Substitutions in an antibody Fv against a DUF3718 protein

The target was a DUF3718 domain-containing protein from Sphingomonadales, possibly a single domain of it: MNQLIVASLALILTAGSAAAHPQAAKACDLTVNFGSYAMGIDRPTFTKVEQLLARDRGVARSDQQRWGREGEVTICVDTKRRADTTRLYSRIRALFPRKPRGPLTVETASGAKFQSPRSLPHG

The starting Fv, with heavy and light chains each numbered sequentially, was: VH: EVQLVQSGAEVKKPGSSVKVSCKASGGIFLDYLFSWVRQAPGQGLEWMGVIVPKYDVANYAQKFQGRVTITADESTSTAYMELSSLRSEDTAVYYCARGSISSSSHVLEYWGQGTLVTVSS VL: NFMLTQPHSVSESPGKTVTISCTRSSGSIGDSPVQWYQQRPGSAPTTVIYENNKRPSGVPDRFSGSIDSSSNSASLTISGLKTEDEADYYCQSFDINTGYLVFGGGTKLTVL

Modelled complex:
Amino acid sequence: MNQLIVASLALILTAGSAAAHPQAAKACDLTVNFGSYAMGIDRPTFTKVEQLLARDRGVARSDQQRWGREGEVTICVDTKRRADTTRLYSRIRALFPRKPRGPLTVETASGAKFQSPRSLPHG
Amino acid sequence: EVQLVQSGAEVKKPGSSVKVSCKASGGIFLDYLFSWVRQAPGQGLEWMGVIVPKYDVANYAQKFQGRVTITADESTSTAYMELSSLRSEDTAVYYCARGSISSSSHVLEYWGQGTLVTVSS
Amino acid sequence: NFMLTQPHSVSESPGKTVTISCTRSSGSIGDSPVQWYQQRPGSAPTTVIYENNKRPSGVPDRFSGSIDSSSNSASLTISGLKTEDEADYYCQSFDINTGYLVFGGGTKLTVL
Repeated sequence: MNQLIVASLALILTAGSAAAHPQAAKACDLTVNFGSYAMGIDRPTFTKVEQLLARDRGVARSDQQRWGREGEVTICVDTKRRADTTRLYSRIRALFPRKPRGPLTVETASGAKFQSPRSLPHG
Repeated sequence: EVQLVQSGAEVKKPGSSVKVSCKASGGIFLDYLFSWVRQAPGQGLEWMGVIVPKYDVANYAQKFQGRVTITADESTSTAYMELSSLRSEDTAVYYCARGSISSSSHVLEYWGQGTLVTVSS
Repeated sequence: NFMLTQPHSVSESPGKTVTISCTRSSGSIGDSPVQWYQQRPGSAPTTVIYENNKRPSGVPDRFSGSIDSSSNSASLTISGLKTEDEADYYCQSFDINTGYLVFGGGTKLTVL
């Protein structure tokens, strides 16, 4: 409920008008989200994810979108093959510490999702 | 009504550690973040790091990474800063300062009185 | 990482106006709000401007703040200078790339 926005995808509905419908925007194969606890994002983890994505040959495209005032950023990744998405999801998930400096989420277009931390220390 | 009261001055030897406390009153402790800022004699303000007690997370300036630990204890409404492997250049006044976790400005609205730490052989 | 550069000192006579600059070395001054702190000798800093141009309660309206994108800087302006304004002044911003607070080097204001 009060977790970071996981999906940055704008759904473009193709219903409704008598004329042309907008095409749905292509979803990211993999989305990595870096939020803030009021003091910026987990920069060490962000750097590790950037390096992983830069070196992995299964990455077709990687784009970053800032969305907050504390360096909050979403990385949208398109992969060359479906197997690359599954493998990259696992590799990125493995980089997430249990107690990150800001909330972290990795999600695939197929619906696999992992967040760190899994629960906040205070309510 | 808002107060940040810090522990007293300390004289330390090189290679030792110091832990400074900052007891906060006024408002709800978990609504705030606490930064530590130091000032060497005749010098400017230097940010060391921050704790956000609500989320139990800290962020440290690169210069202090590995030597500084900032913590908080909600039950006593107290923030702490511990600096290890002290050197003579760590001689400074150490301030705690409070901001709001709901503010995006990152202003340090209230400051403690400062704690002089002197590192000499 | 960026730096905030301030003049080392400024001076002006009572009743006059002074402006203290705070220039950001990289990225845009507008990327994060700028705060200004006043520090008198032997005392902790206190906030005189936050969020570029806002005054906390109790700060006189002769203190004002602004930002200027063309020079990539913030300014603190103090009109009607009083001897009690003699202090060190620091600008501060937030670096969104590191999550660090960044302070300017400070400016000593002398009121002659």

Every structure here was modeled, and every verdict on binding is a prediction drawn from those models rather than a measurement.

Step 1 combined heavy Ile101Lys with light Pro33Tyr, and the predicted interaction with the target was unaffected. Heavy Ile101 had rested against target Ala38, which the lysine only grazed, while the tyrosine took over the proline's contact with target Arg69. Heavy Leu33 picked up the packing on Ala38, and heavy Pro53 lost its backbone hydrogen bond to target His122. Contacts seemed mostly to have been traded, and the starting design remained the template for the next substitutions.

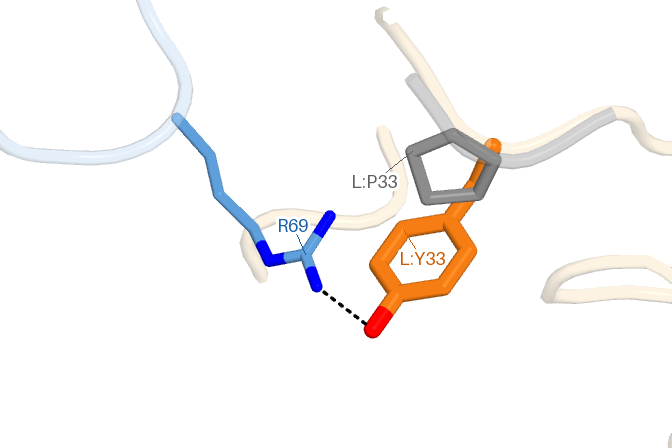
Light Pro33Tyr beside target Arg69, with the old side chain in gray, the new one in orange and the target in blue. These views use one predicted model apiece and draw its polar contacts as dashes; only those that persist from model to model count as bonds in the text.

Step 2 paired heavy Leu30Asp with light Ile96Leu, and the computed affinity came out even with the template's. The aspartate gave up most of heavy Leu30's contact with target His122, although heavy Lys54 moved against that histidine. Light Leu96, an isomer of the residue it replaced, kept both the backbone hydrogen bond to target Arg43 and the packing against target Glu70. Neither substitution was kept.

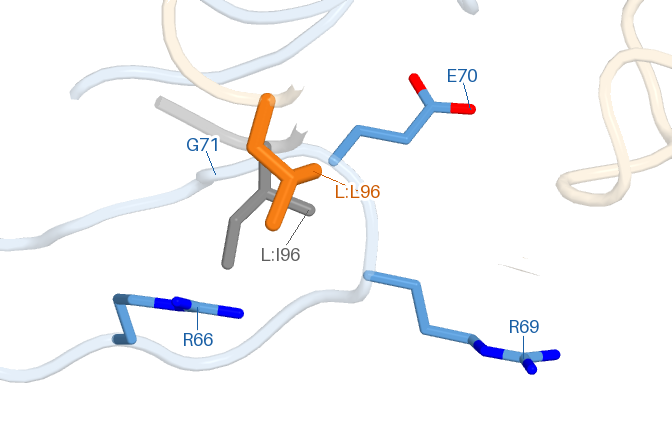
Light Ile96Leu with target Arg66, Arg69, Glu70 and Gly71.

Step 3 introduced heavy Val52Ala and light Asn97Gln, and this variant outperformed the template in predicted binding. Heavy Val52 had packed against target Met39, whereas the alanine only brushed it and target Tyr37. The glutamine preserved the backbone hydrogen bond to target Arg43. Nearby, heavy Leu33 settled onto target Ala38 and heavy Val57 came off Met39. A smaller side chain may have let this target loop seat more comfortably, but the contacts gave no clear explanation, and neither substitution could be credited alone. Both went into the template.

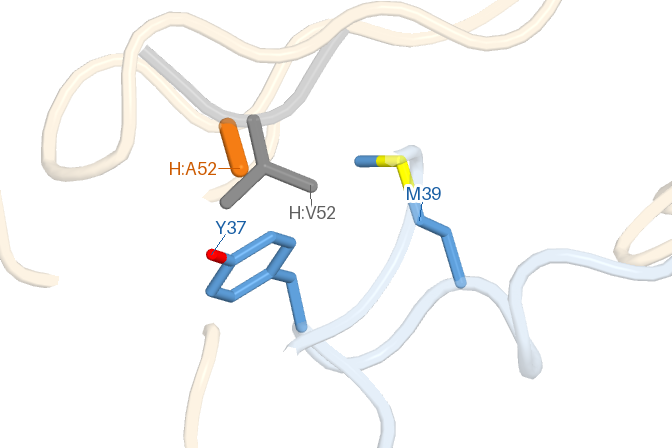
Heavy Val52Ala with target Tyr37 and Met39.

When heavy Leu33Phe and heavy Ile51Glu were introduced in step 4, the modeled complex was weaker. The phenylalanine lost the leucine's hold on target Ala38 and found no steady partner, while position 51 stayed at the fringe of target Met39. The pose shifted, bringing heavy Val57 onto Met39 and giving heavy Ser104 a hydrogen bond to target Arg69. Either the larger ring or a charge at a normally inward-facing hydrophobic position could have disturbed the heavy-chain loops. The template stood.

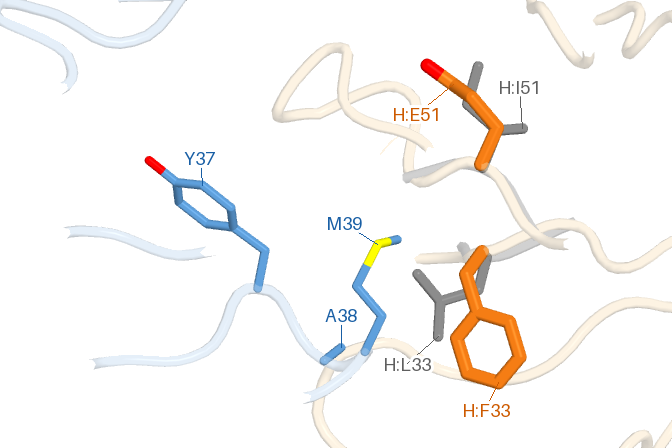
Heavy Leu33Phe and Ile51Glu with target Tyr37, Ala38 and Met39.

The step 5 variant, heavy Ser102Thr with light Phe94Ile, lost a great deal of predicted affinity. In the template, light Phe94 lay against both target Met39 and Glu70, and heavy Ser102 had no steady contact. The variant could not be placed on the target with confidence, so there were no new contacts to read. Losing an aromatic ring that bridged two target loops was a plausible cause, though the branched threonine might also have altered CDR-H3. Both were discarded.

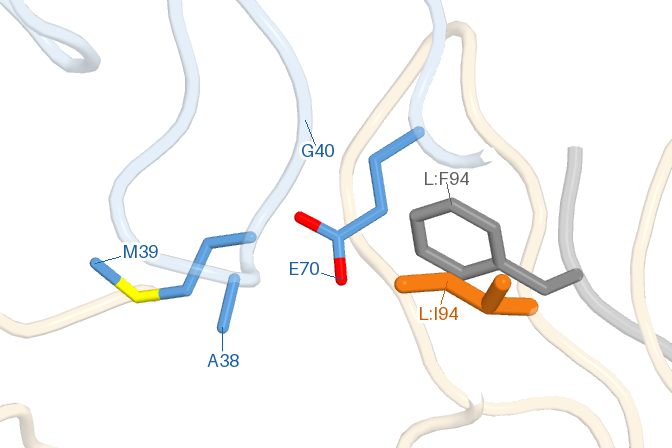
Light Phe94Ile with target Ala38, Met39, Gly40 and Glu70.

Step 6 evaluated heavy Val107Tyr alone, and the result was predicted to be as tight a binder as the template. Neither valine nor tyrosine engaged the target steadily, so the ring apparently had nothing to work on. A backbone hydrogen bond appeared elsewhere, between heavy Asp56 and target Lys99, without evident benefit. The valine stayed.

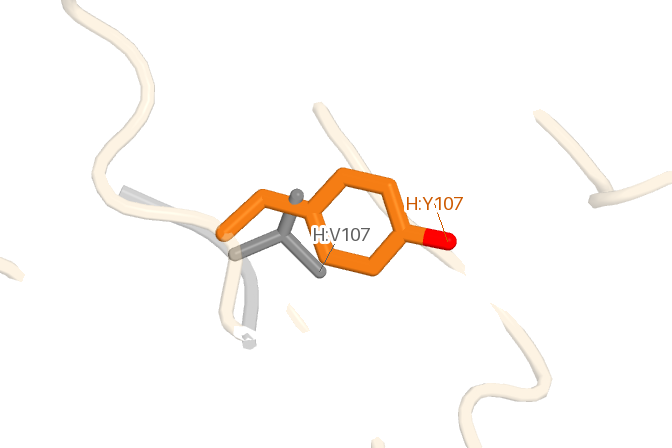
Heavy Val107Tyr, with no target residue near enough to be drawn.

Step 7 brought in heavy Lys54Leu and light Ile96Arg, and the computed interaction with the target suffered. Heavy 54 only skimmed the target's C-terminal tail with either side chain. Light Arg96 kept the backbone hydrogen bond to target Arg43 and the contact with Glu70, exchanged packing on target Gly71 for Arg69, and added a hydrogen bond to the backbone of target Gly68. Those contacts did not account for the decline. A positive charge so close to the target's arginines may have been costly, although the leucine could not be excluded. The template was unchanged.

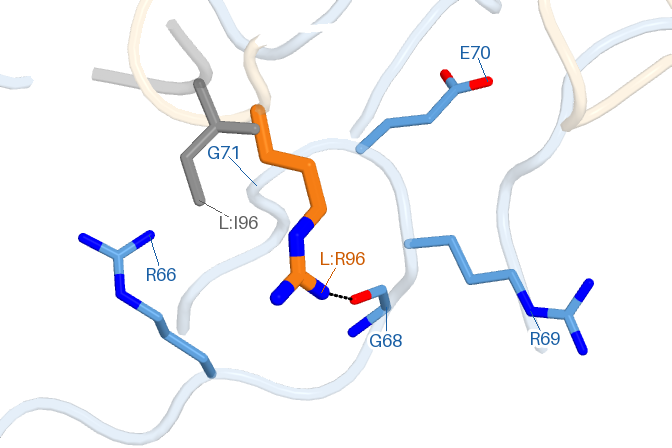
Light Ile96Arg with target Arg66, Gly68, Arg69, Glu70 and Gly71.

With heavy Ile101Ser and heavy Ser104Asp in step 8, the expected affinity came out level with the template's. The aspartate turned simple packing against target Arg69 into a salt bridge, while Ser101 lost the isoleucine's faint contact with target Tyr37 and Ala38. Heavy Ser105 also gained a hydrogen bond to the backbone of Ala38. Charged groups must shed water to pair, which may be why the bridge brought no net gain, or the two substitutions may have offset each other. Neither was carried forward.

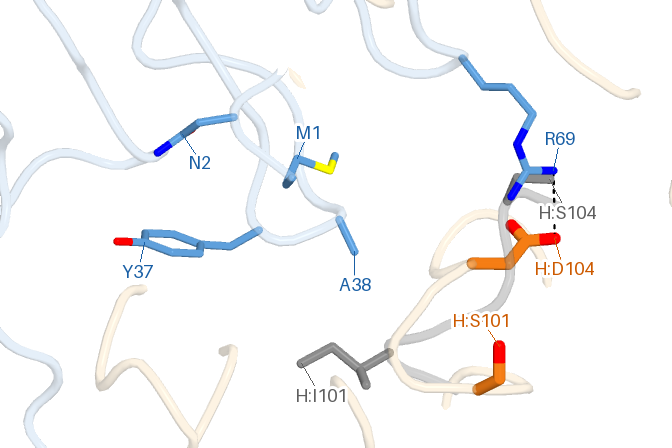
Heavy Ser104Asp and Ile101Ser with target residues including Tyr37, Ala38 and Arg69.

Step 9 tried heavy Val57Asn with heavy Ser102Trp, and modeled binding fell far short of the template's. Val57 had packed against target Tyr37 and Arg101; the asparagine instead lay against target Met39 and hydrogen-bonded to the backbone of Arg101. The tryptophan, like the serine, made no steady contact. Removing nonpolar cover from Tyr37 may have hurt. However, step 5 had also enlarged heavy Ser102 and fared very poorly, so CDR-H3 may have needed a small residue there. The pair was dropped.

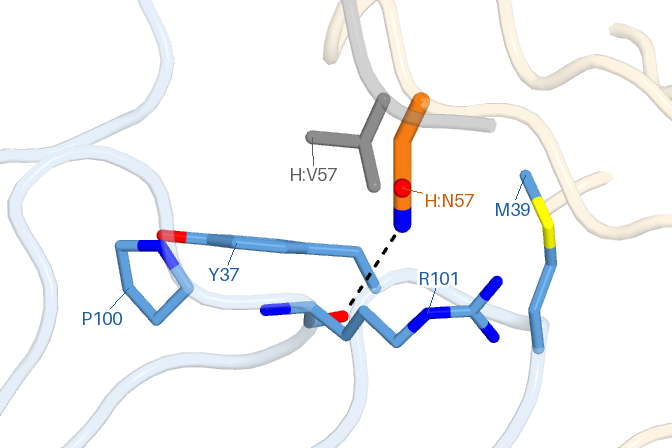
Heavy Val57Asn with target Tyr37, Met39, Pro100 and Arg101.

When heavy Gly99Arg was introduced in step 10, the predicted complex was tighter. The glycine had made no steady contact. The arginine packed against target Ala38, hydrogen-bonded to its backbone and formed a salt bridge with target Glu70. Around it, heavy Leu33 reached target Met39, heavy Ser104 hydrogen-bonded to target Arg69, and heavy Asp56 made its backbone bond to target Lys99. Here the gain belonged to a single substitution, probably because a long side chain ending in a guanidinium group could satisfy a backbone carbonyl on one target loop and a carboxylate on another. This variant became the template.

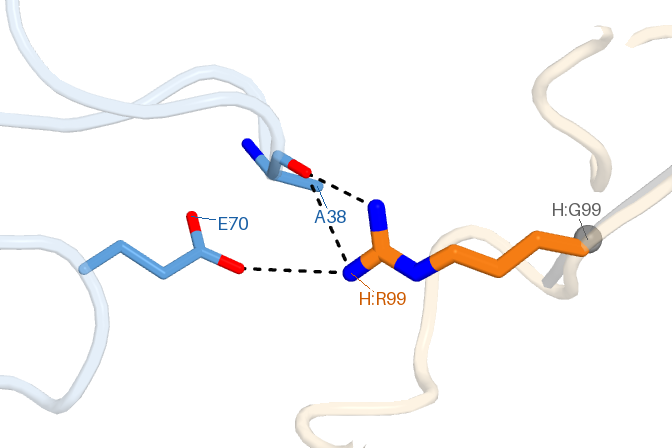
Heavy Gly99Arg with target Ala38 and Glu70.

The step 11 variant, heavy Ser103Glu with light Gly99Asn, gained predicted affinity. Light Gly99 had scarcely reached target Met39, but the asparagine lay against target Gly40 and hydrogen-bonded to the backbone of target Ile41, a natural role for an amide beside exposed main chain. Heavy 103 had no steady contact before or after, though an acid might have complemented the target's arginines at a distance. Light Glu51 gained a salt bridge to target Arg69, while heavy Arg99 lost its packing on target Ala38 and light Gln97 its backbone bond to target Arg43. The two contributions could not be separated, and both substitutions joined the template.

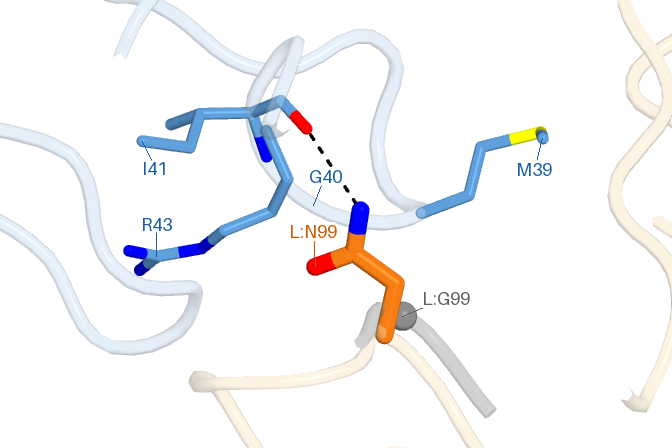
Light Gly99Asn with target Met39, Gly40, Ile41 and Arg43.

Step 12 evaluated heavy Val50Ile and heavy Pro53Leu, giving a design expected to bind as tightly as the template. The isoleucine sat against target Met39 as the valine had. The leucine retained the hydrogen bond to target His122, consistent with a bond made through the backbone. Among smaller rearrangements, heavy Asp56 exchanged its backbone bond to target Lys99 for packing against target Pro121. The template was left as it was.

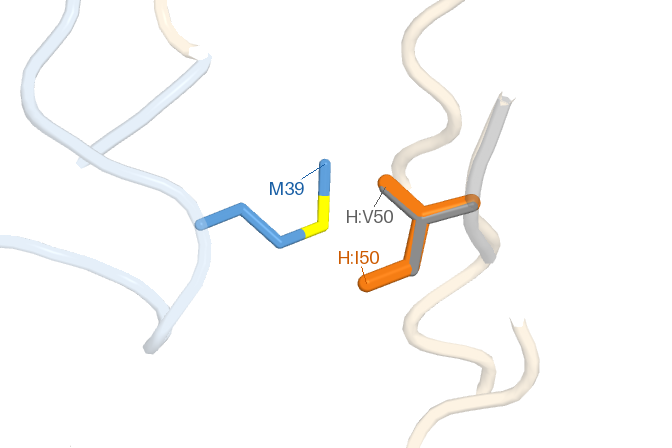
Heavy Val50Ile beside target Met39, with the old binder laid onto the new pose.

Step 13 combined heavy Leu30Asn with the reversion light Gln97Asn, and the modeled interaction was essentially unaffected. Heavy Asn30 lost the leucine's contact with target His122, and heavy Tyr55 came off target Leu120. As in step 2, packing against the target's tail seemed to matter little. Either amide at light 97 only grazed target Arg43, suggesting that the glutamine was dispensable in this background. Neither change was adopted.

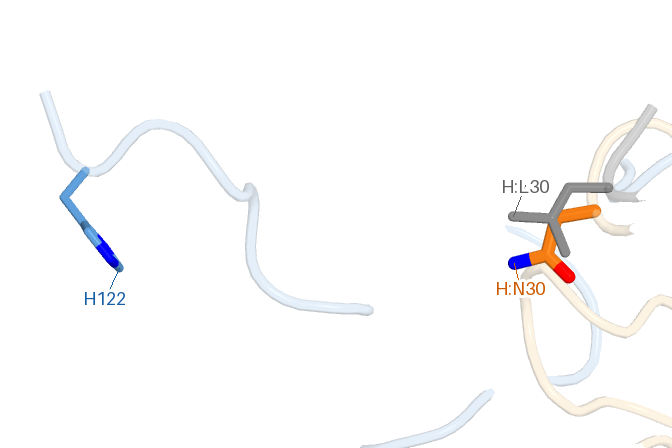
Heavy Leu30Asn with target His122.

Step 14 paired heavy Leu30Asn with heavy Asn59Tyr, and the predicted affinity came out behind the template's. Position 30 again let go of target His122. Heavy Asn59 had lightly touched target Met39 and Arg101, whereas the tyrosine packed against Arg101. Since Leu30Asn had been tolerated in step 13, the tyrosine was the likelier cause. Its new contact did not explain the loss, though the ring may have been too bulky for the site. The template was retained.

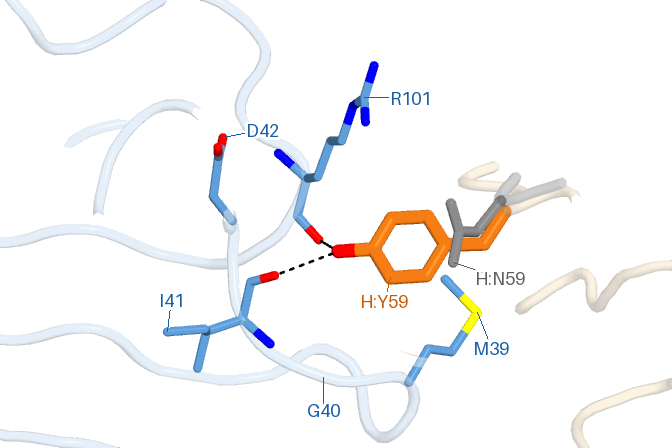
Heavy Asn59Tyr with target Met39, Gly40, Ile41, Asp42 and Arg101.

The best design was therefore the one from step 11, carrying heavy Val52Ala, Gly99Arg and Ser103Glu with light Asn97Gln and Gly99Asn. It was predicted to bind far better than the start, with moderate confidence in the modeled interface. Its sequence was: VH: EVQLVQSGAEVKKPGSSVKVSCKASGGIFLDYLFSWVRQAPGQGLEWMGVIAPKYDVANYAQKFQGRVTITADESTSTAYMELSSLRSEDTAVYYCARRSISESSHVLEYWGQGTLVTVSS VL: NFMLTQPHSVSESPGKTVTISCTRSSGSIGDSPVQWYQQRPGSAPTTVIYENNKRPSGVPDRFSGSIDSSSNSASLTISGLKTEDEADYYCQSFDIQTNYLVFGGGTKLTVL

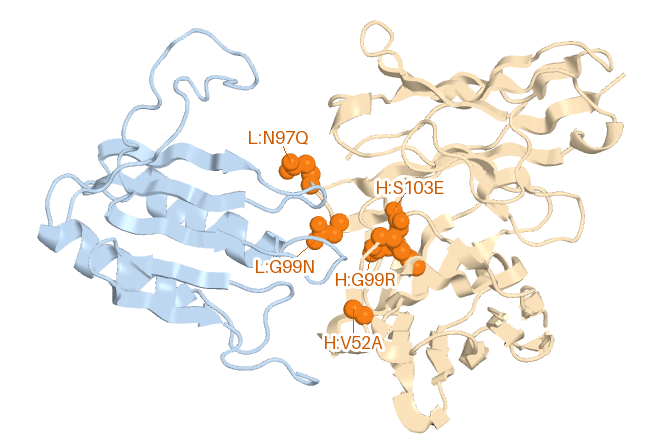
The whole final complex, with the target in pale blue, the binder in pale orange and the side chains that differ from the start as orange spheres.

Taken together, the predictions favored a binder that held two target loops at once, Tyr37 to Ile41 and Arg69 to Gly71. The clearest preference was for arginine at heavy 99, linking the backbone of target Ala38 to Glu70. Light Phe94 spanned the same loops, and its aromatic ring looked worth keeping. Target Tyr37, Ala38 and Met39 were covered by modest aliphatic side chains at heavy 33, 50 and 57, together with heavy Tyr55. Target Arg69 and Glu70 were met by polar partners, light Glu51 and heavy Ser104 for the former and heavy His106 for the latter, with an aliphatic residue at light 96 alongside. A small residue at heavy 52, an acid at heavy 103 and an asparagine at light 99 reaching the target backbone were also favored, though each only as part of a pair.

The predictions argued against aromatic bulk at heavy 33 or 59, charge at heavy 51, leucine at heavy 54, asparagine at heavy 57, enlarging heavy Ser102, isoleucine at light 94 and arginine at light 96, all likewise inferred from paired substitutions. Changes at heavy 30, 53, 101 and 107 made little difference. Extra hydrogen bonds were not enough in themselves: the models favored new polar contacts to the two central target loops with the surrounding nonpolar packing left in place.